# Side-chain preferences at a minibinder interface with an Aurantimonas toxin

The target was a toxin from Aurantimonas sp. 22II-16-19i, or possibly a single domain of that protein.

Target sequence: MKIAWSDEKDAILKQQYGFGFDRVVVALSAERLLDERAHPNRVRYPHQYQWIVEIDGYAWVVPFVRRADGVFFKTMYPSRKATKHYLESRK

Starting sequence of the 86-residue helical minibinder: MSKEEKRFLKDIEKFIRKYKKKAKSAKIKEEVLKDFEKLIKKYKKPFTEGSPSNSSYSGYISYYLRLLRFLRKTYGEEFLLKVVLQ

The predicted pose of the binder on its target:
Amino acid sequence: MKIAWSDEKDAILKQQYGFGFDRVVVALSAERLLDERAHPNRVRYPHQYQWIVEIDGYAWVVPFVRRADGVFFKTMYPSRKATKHYLESRK
Amino acid sequence: MSKEEKRFLKDIEKFIRKYKKKAKSAKIKEEVLKDFEKLIKKYKKPFTEGSPSNSSYSGYISYYLRLLRFLRKTYGEEFLLKVVLQ
């Protein structure tokens, strides 16, 4: 399984958040994958899926598309709703 | 678990056993890079998604995450990223 992303998008995320997609890979390696789900907007994004990943105690939504031999990360953003659902409600 | 998932798990366990006892030299790290690429090429199946309402890891994802954990714990984050991203 290959993991890939846009270098341009990664640079934008690093400017916005101070880190980028490589932090998702690190979180996956540390057992911080909280869930995998279909994109909630199936009409607009019928082929997109989401990983929910814990980074620094907060839940991040990572939309991706599947490719023949891996995944391509589209973006990532922190989610208060996902943090409540996956991290706070399980305490 | 499917026959393909069992084979993938077995090959990951073999990979881990091979490198768990070896030194962490530059030569060994080059072998890890080559063997990881071969392993990933052997298993080119796309992710199997769960139901949208009952999302869970596929067997391939959970085994892949075990491999990533081994690489991070053994060789560190910098090398993990080098391996995963080529």

The site comprised the target's N-terminal segment (Met1 to Asp7), a helix and adjoining loop (Asp22 to Leu33), and a patch of strand and loop around Glu36 and Arg66. Binder helix 2 initially met target Met1 and Arg66, helix 3 reached Met1 and the stretch from Leu28 to Leu33, and helix 4 covered Ile3, Trp5, Asp22, Val25 and Val26.

All structures and outcomes described here were computed from a structural model and remain plausible but unmeasured predictions. Each step edited the working design, meaning the best so far, and was judged against it.

## The target helix and N-terminus

In step 1, Leu80Pro was predicted to be strongly deleterious. Binder Leu80 had only grazed target Val25 and Ser29, yet the variant could not be placed reliably on the target. Proline lacks the amide hydrogen needed for helical hydrogen bonding, so distortion of helix 4 was the likely cause.

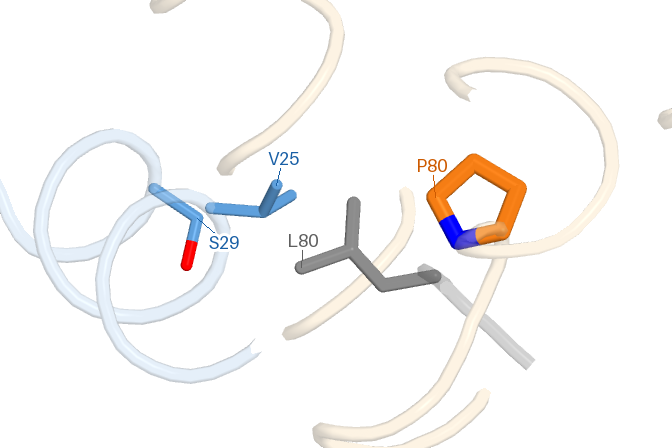
Leu80Pro laid onto the earlier pose, with the old side chain in gray, the new one in orange, and target Val25 and Ser29 in blue. Throughout, dashed lines are the polar contacts of just the one model drawn; the text counts only contacts that most of the models share.

Ile40Lys, in step 2, was computed to be unfavorable. The helix 2 isoleucine had rested against target Met1, whereas lysine formed a salt bridge with target Asp22 in a different binding pose. The new charge pair apparently did not compensate for the original hydrophobic fit.

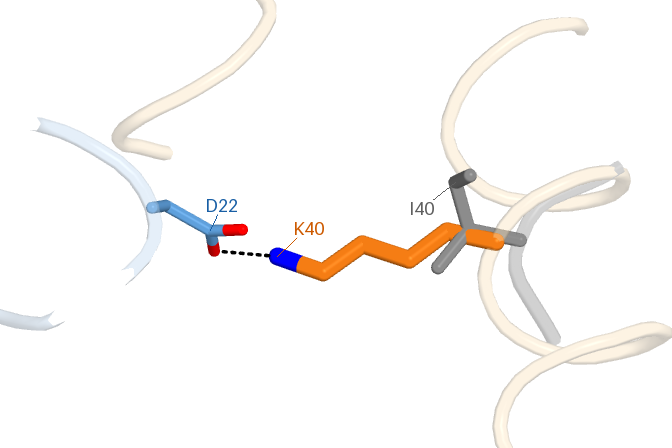
Ile40Lys beside target Asp22, with the old binder laid onto the new pose.

Step 3 combined Lys44Tyr + Leu65Gln + Leu80Met and was predicted to bind far worse. No dependable pose emerged. Binder Leu65 had packed against target Leu28 and Leu33, while the other two positions made only marginal contact. A polar glutamine may have suited that nonpolar patch poorly, but its effect was not isolated.

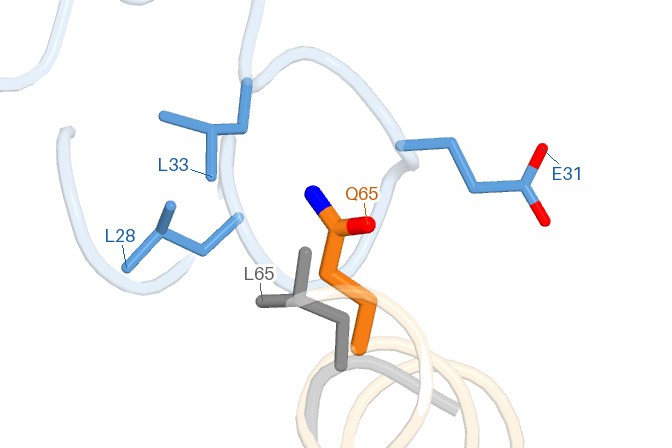
Leu65Gln laid onto the earlier pose, near target Leu28, Glu31 and Leu33.

## Around target Arg66 and Leu33

The step 4 edits, Phe47Glu + Tyr57Ile + Glu77Ala, were predicted to be neutral and were not kept. Binder residue 47 left target Met1, lying against Arg66 and Arg67 and hydrogen bonding to the Ala68 backbone. Binder Ile57 touched target Leu33 and Asp35 but lacked tyrosine's bond to the Leu33 backbone, and Ala77 scarcely reached target Val26. Gains and losses may have cancelled.

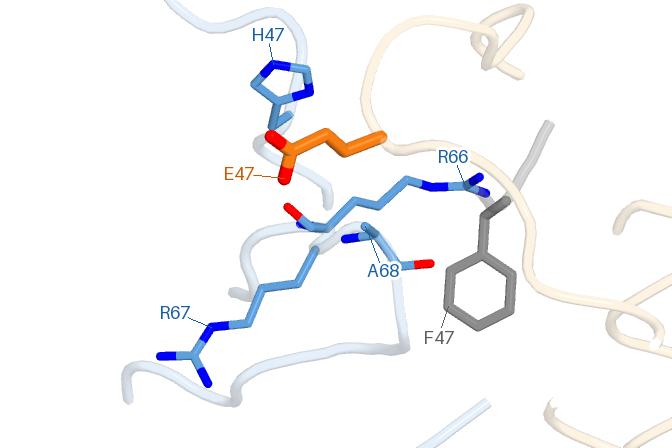
Phe47Glu among target His47, Arg66, Arg67 and Ala68, with the old binder laid onto the new pose.

In step 5, Lys44Arg was predicted to be beneficial, and it entered the working design. The helix 2 lysine had brushed target Ala68 and Asp69, and arginine merely brushed Ala68, so these contacts did not explain the gain.

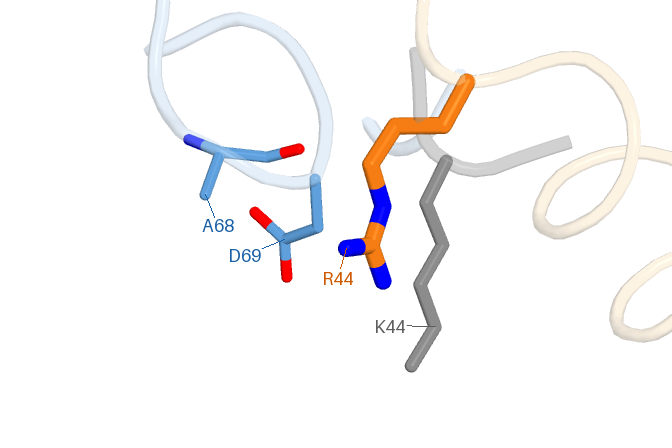
Lys44Arg near target Ala68 and Asp69.

With Tyr57Lys, the step 6 variant was predicted to bind worse. In the updated working design, this helix 3 tyrosine had both packed against and hydrogen bonded to target Glu36 and Arg66. Lysine only skimmed target Leu34, although binder Ile61 gained contact with target Trp51. A flexible cation was probably a poor substitute for a ring that presented a hydroxyl to oppositely charged residues.

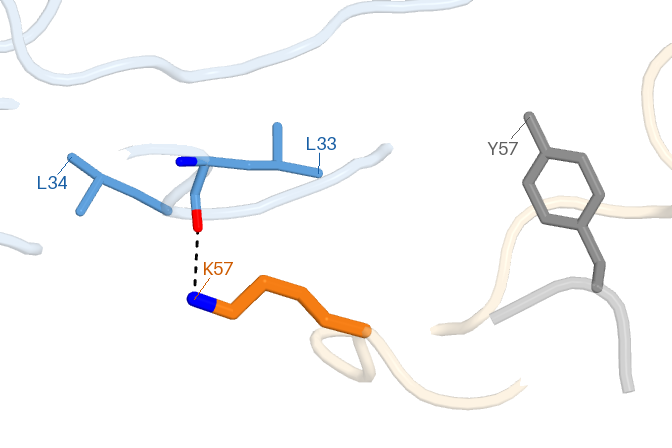
Tyr57Lys near target Leu33 and Leu34, with the old binder laid onto the new pose.

## Target Met1 and the helical face

Phe36Leu, in step 7, was computed to be highly unfavorable. The helix 2 phenylalanine had made only glancing contact with target Met1, and leucine made no persistent contact. Binder Ile40 lost Met1 as Ile61 gained it, and Tyr57 lost its bond to target Glu36. The ring may therefore have acted indirectly, supporting the binder's own packing.

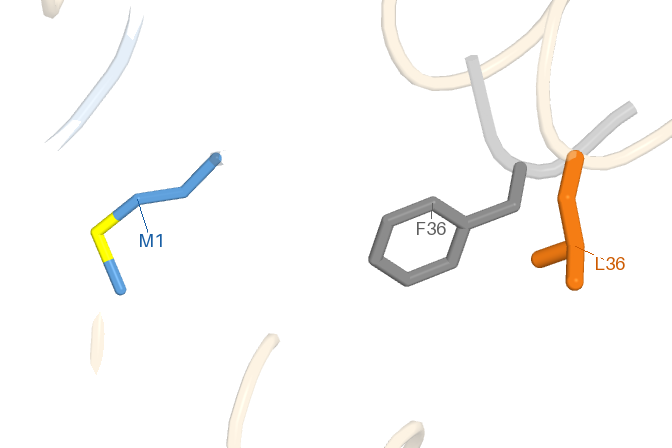
Phe36Leu beside target Met1.

Step 8, Phe47Ile + Arg72Leu + Leu81Phe, was predicted to be strongly deleterious. Binder Ile47 retained target Met1, and Phe81 added target Val26 to its contacts with Asp22 and Val25. Binder Leu72 still touched target Ser29 but gave up arginine's hydrogen bonds to that residue's side chain and backbone, along with the Ala30 contact. Elsewhere, binder Ile40 lost Met1 and Tyr57 lost its Glu36 bond. The missing hydrogen bonds were a plausible cost, though no single edit could be blamed.

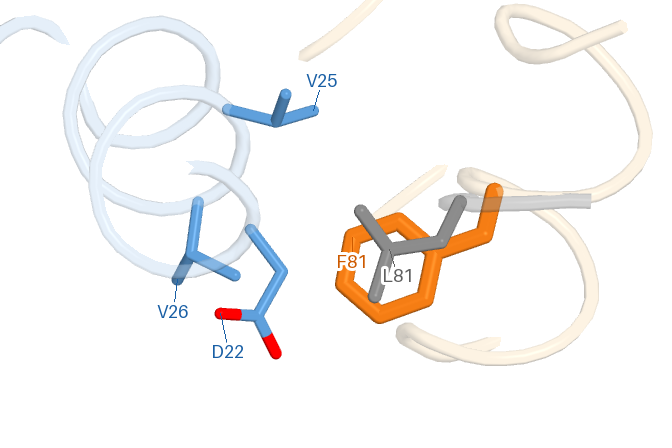
Leu81Phe with target Asp22, Val25 and Val26.

Tyr64Asn + Leu65Ala + Leu68Lys was predicted to bind far worse in step 9, leaving the binder without a reliable placement. These helix 3 positions had engaged target Met1, the Leu28 and Leu33 pair, and Ser29, respectively. Making them smaller or more polar together probably removed much of the central packing surface.

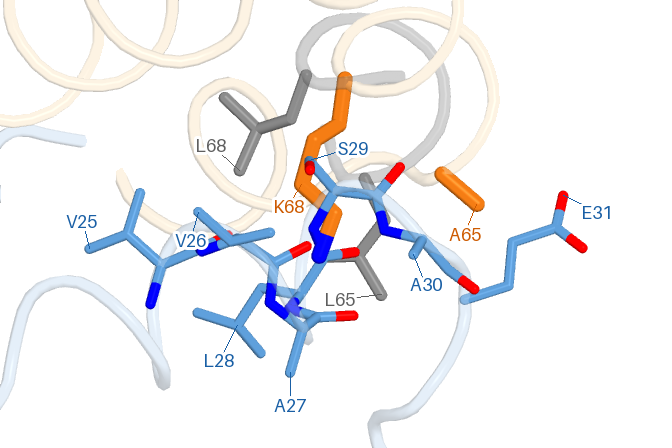
Leu68Lys and Leu65Ala laid onto the earlier pose, alongside target residues Val25 through Glu31.

In step 10, Gly50Ser + Tyr64Leu + Tyr75Phe was computed to be very unfavorable. The binder's loop glycine had hydrogen bonded through its backbone to target Arg66; serine did not, and binder Tyr57 also lost its Arg66 bond. Binder Leu64 kept contact with target Met1 but could not bond to its backbone. Position 75 had no stable target contact either way. Either polar loss, or reduced loop flexibility, could have contributed.

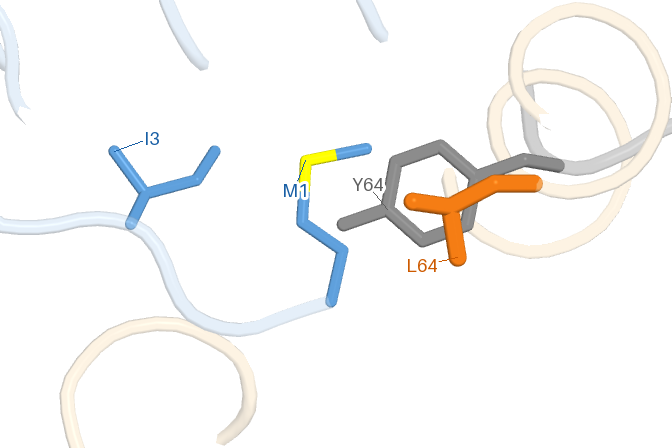
Tyr64Leu beside target Met1 and Ile3.

## Charged target residues and the leucine patch

Step 11, Thr48Leu + Arg69Lys + Leu85Arg, was computed to be favorable, and all three edits were carried forward. Where binder Thr48 had touched target Ala68, leucine spread across Arg66, Arg67 and Ala68, and both its backbone and that of binder Phe47 bonded to Arg66. Binder Lys69 preserved the salt bridge to target Glu31. In helix 4, Arg85 gave up target Ile3, kept Trp5 and paired with Asp7. Arginine can lie against an aromatic ring while reaching a carboxylate, which may have helped, but the gain belonged to the combination.

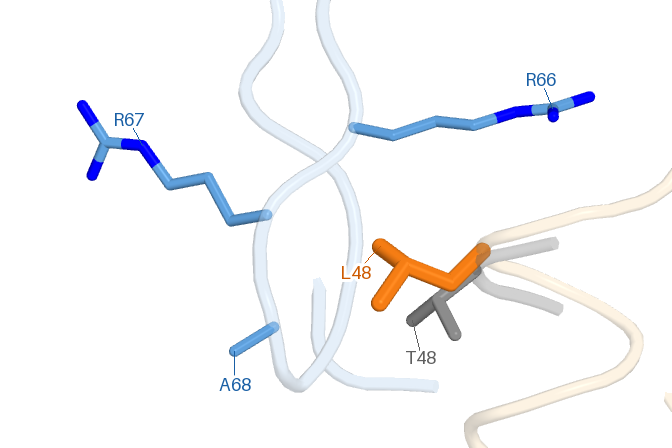
Thr48Leu with target Arg66, Arg67 and Ala68.

Arg44Ile + Tyr57Lys + Leu65Ile, in step 12, was predicted to bind much worse. Binder Ile44 reached target Met1, Lys57 lost the tyrosine's contacts with target Glu36 and Arg66, and Ile65 exchanged target Leu28 for Glu31. The salt bridge between binder Glu37 and target Lys2 also disappeared. Given step 6, Tyr57Lys probably accounted for part of the decline.

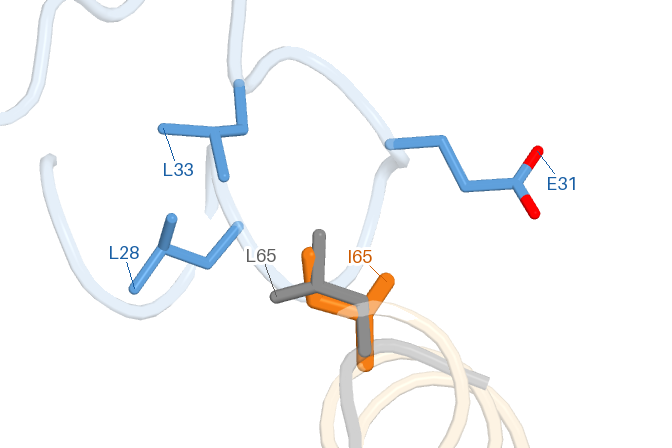
Leu65Ile, one of the combined edits, near target Leu28, Glu31 and Leu33.

Alone, in step 13, Leu65Ile was predicted to be neutral and was not adopted. Isoleucine again retained target Leu33 while trading Leu28 for Glu31. The patch thus seemed to accept either aliphatic shape, suggesting that the preceding loss arose from the other edits or their combination.

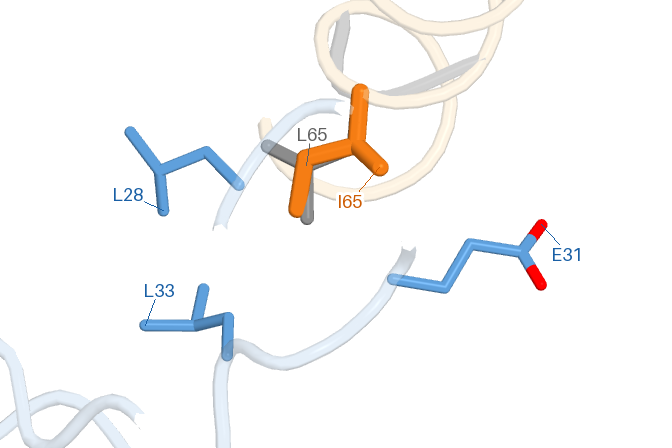
Leu65Ile alone, near target Leu28, Glu31 and Leu33.

## The N-terminal backbone and the strand patch

In step 14, Tyr64Phe was predicted to be deleterious. The ring still lay against target Met1, but the hydrogen bond to its backbone was gone. Because only the hydroxyl had been removed, this comparison gave fairly direct evidence that the bond mattered in the model.

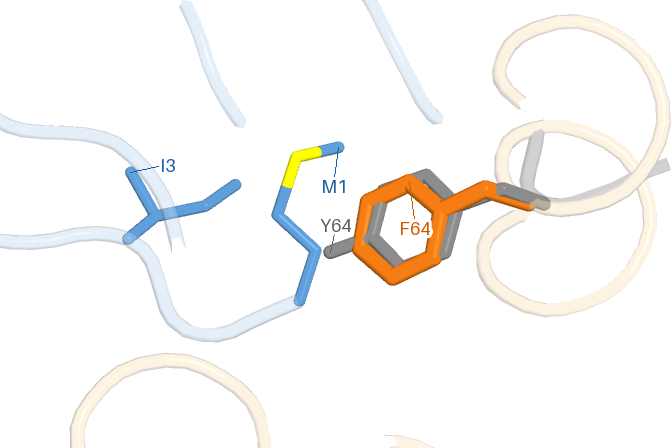
Tyr64Phe beside target Met1 and Ile3.

Val32Ile + Phe36Tyr + Glu37Asn was computed to be unfavorable in step 15. Binder position 32 made no lasting target contact, and Tyr36 gained a hydrogen bond to the target Met1 backbone. However, Asn37 forfeited the salt bridge to target Lys2, and binder Leu48 and Gly50 lost their backbone bonds to target Arg66. These losses may have outweighed the new bond.

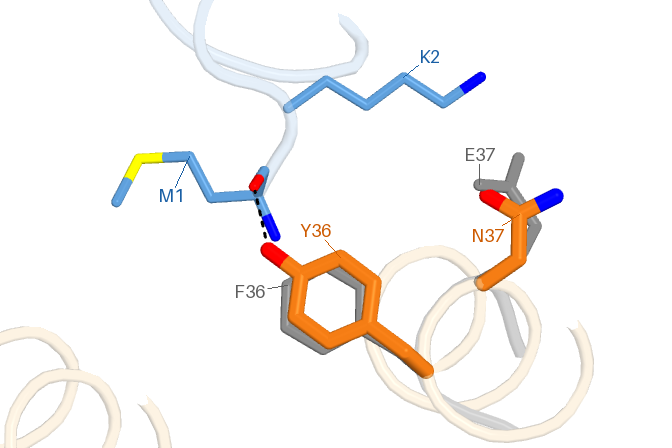
Phe36Tyr and Glu37Asn with target Met1 and Lys2.

Step 16, Gln86Ser, was predicted to leave binding essentially unchanged, so glutamine stayed. The binder's terminal residue went from grazing target Lys2 to bonding with it through the backbone. A hydrogen bond at a presumably mobile, solvent-exposed chain end may have been worth little.

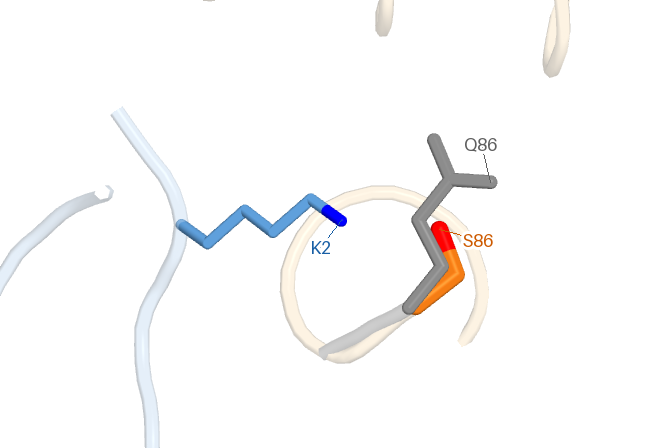
Gln86Ser beside target Lys2.

The Tyr57Phe variant of step 17 was predicted to bind worse. Phenylalanine kept neither the hydrogen bonds nor the packing with target Glu36 and Arg66, and binder Leu48 lost its backbone bond to Arg66. The hydroxyl appeared to hold the ring in place and to help organize nearby contacts.

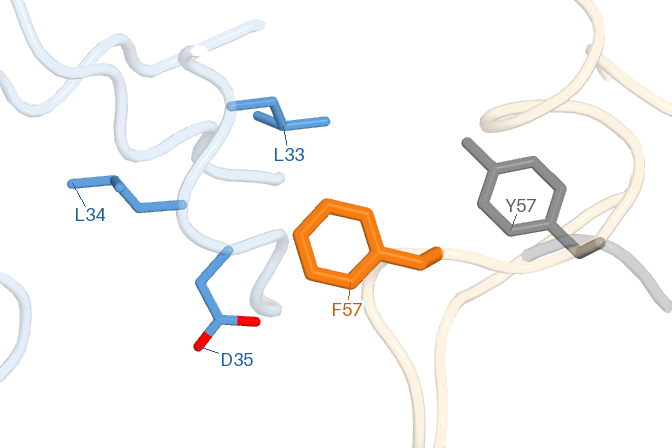
Tyr57Phe near target Leu33, Leu34 and Asp35, with the old binder laid onto the new pose.

In step 18, Val84Trp was computed to be strongly unfavorable. The helix 4 valine had packed against target Ile3 and shared a main-chain hydrogen bond with it. Tryptophan touched target Ile3 and Val25 but lost that bond. Meanwhile, binder Arg44 gained contact with target Asp69, and Leu48 lost its Arg66 bond. The bulky indole probably pushed the backbones apart and shifted the binder.

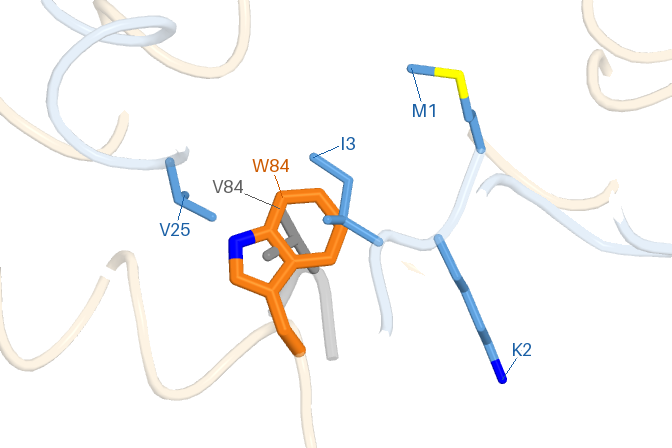
Val84Trp among target Met1, Lys2, Ile3 and Val25.

## The interface as a whole

The best design overall came from step 11 and carried Lys44Arg + Thr48Leu + Arg69Lys + Leu85Arg. It was predicted to bind far better than the starting design, with a confidently modelled interface.

Final sequence: MSKEEKRFLKDIEKFIRKYKKKAKSAKIKEEVLKDFEKLIKKYRKPFLEGSPSNSSYSGYISYYLRLLKFLRKTYGEEFLLKVVRQ

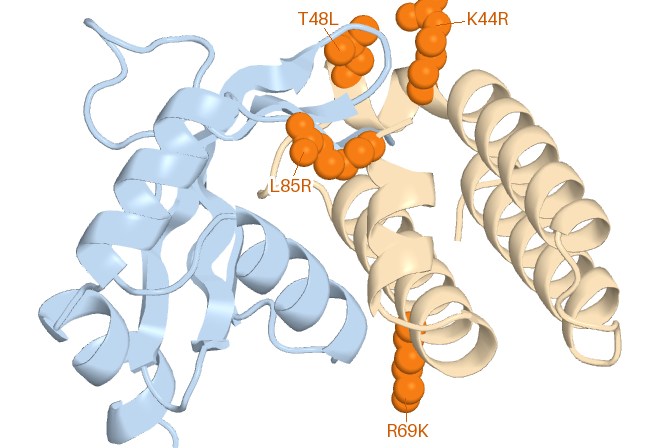
The whole final complex, with the target in pale blue, the binder in pale orange, and side chains that differ from the start as orange spheres.

The predictions favored nonpolar packing secured by well-placed hydrogen bonds. At the target's N-terminus, this meant hydrophobic binder residues at 40 and 47 against Met1, a supporting phenylalanine at 36, tyrosine at 64 for the Met1 backbone, and a compact valine at 84 beside Ile3. At target Glu36 and Arg66, they favored tyrosine at 57, accompanied by backbone bonds from binder residues 47, 48 and 50. Replacements at 47 and 57 were tolerated only in an early combination, before Tyr57 had engaged that pair.

Along the target helix and loop, the favored binder offered leucine or isoleucine at 65 and retained leucines at 68, 80 and 81, with Arg72 bonded to target Ser29. Its charges complemented the target's: binder Glu37 with Lys2, Lys69 with Glu31, and Arg85 with Asp7. Arginine was preferred to lysine at 44 for unclear reasons, while Leu48, Lys69 and Arg85 were supported only as a set.

The predictions argued against proline within helix 4, lysine at 40 or 57, leucine at 36, a bulky ring at 84, removal of the hydroxyl at 57 or 64, and several small or polar replacements together on helix 3. Added contacts were not favored when they came at the expense of the hydrogen bonds that appeared to anchor the pose.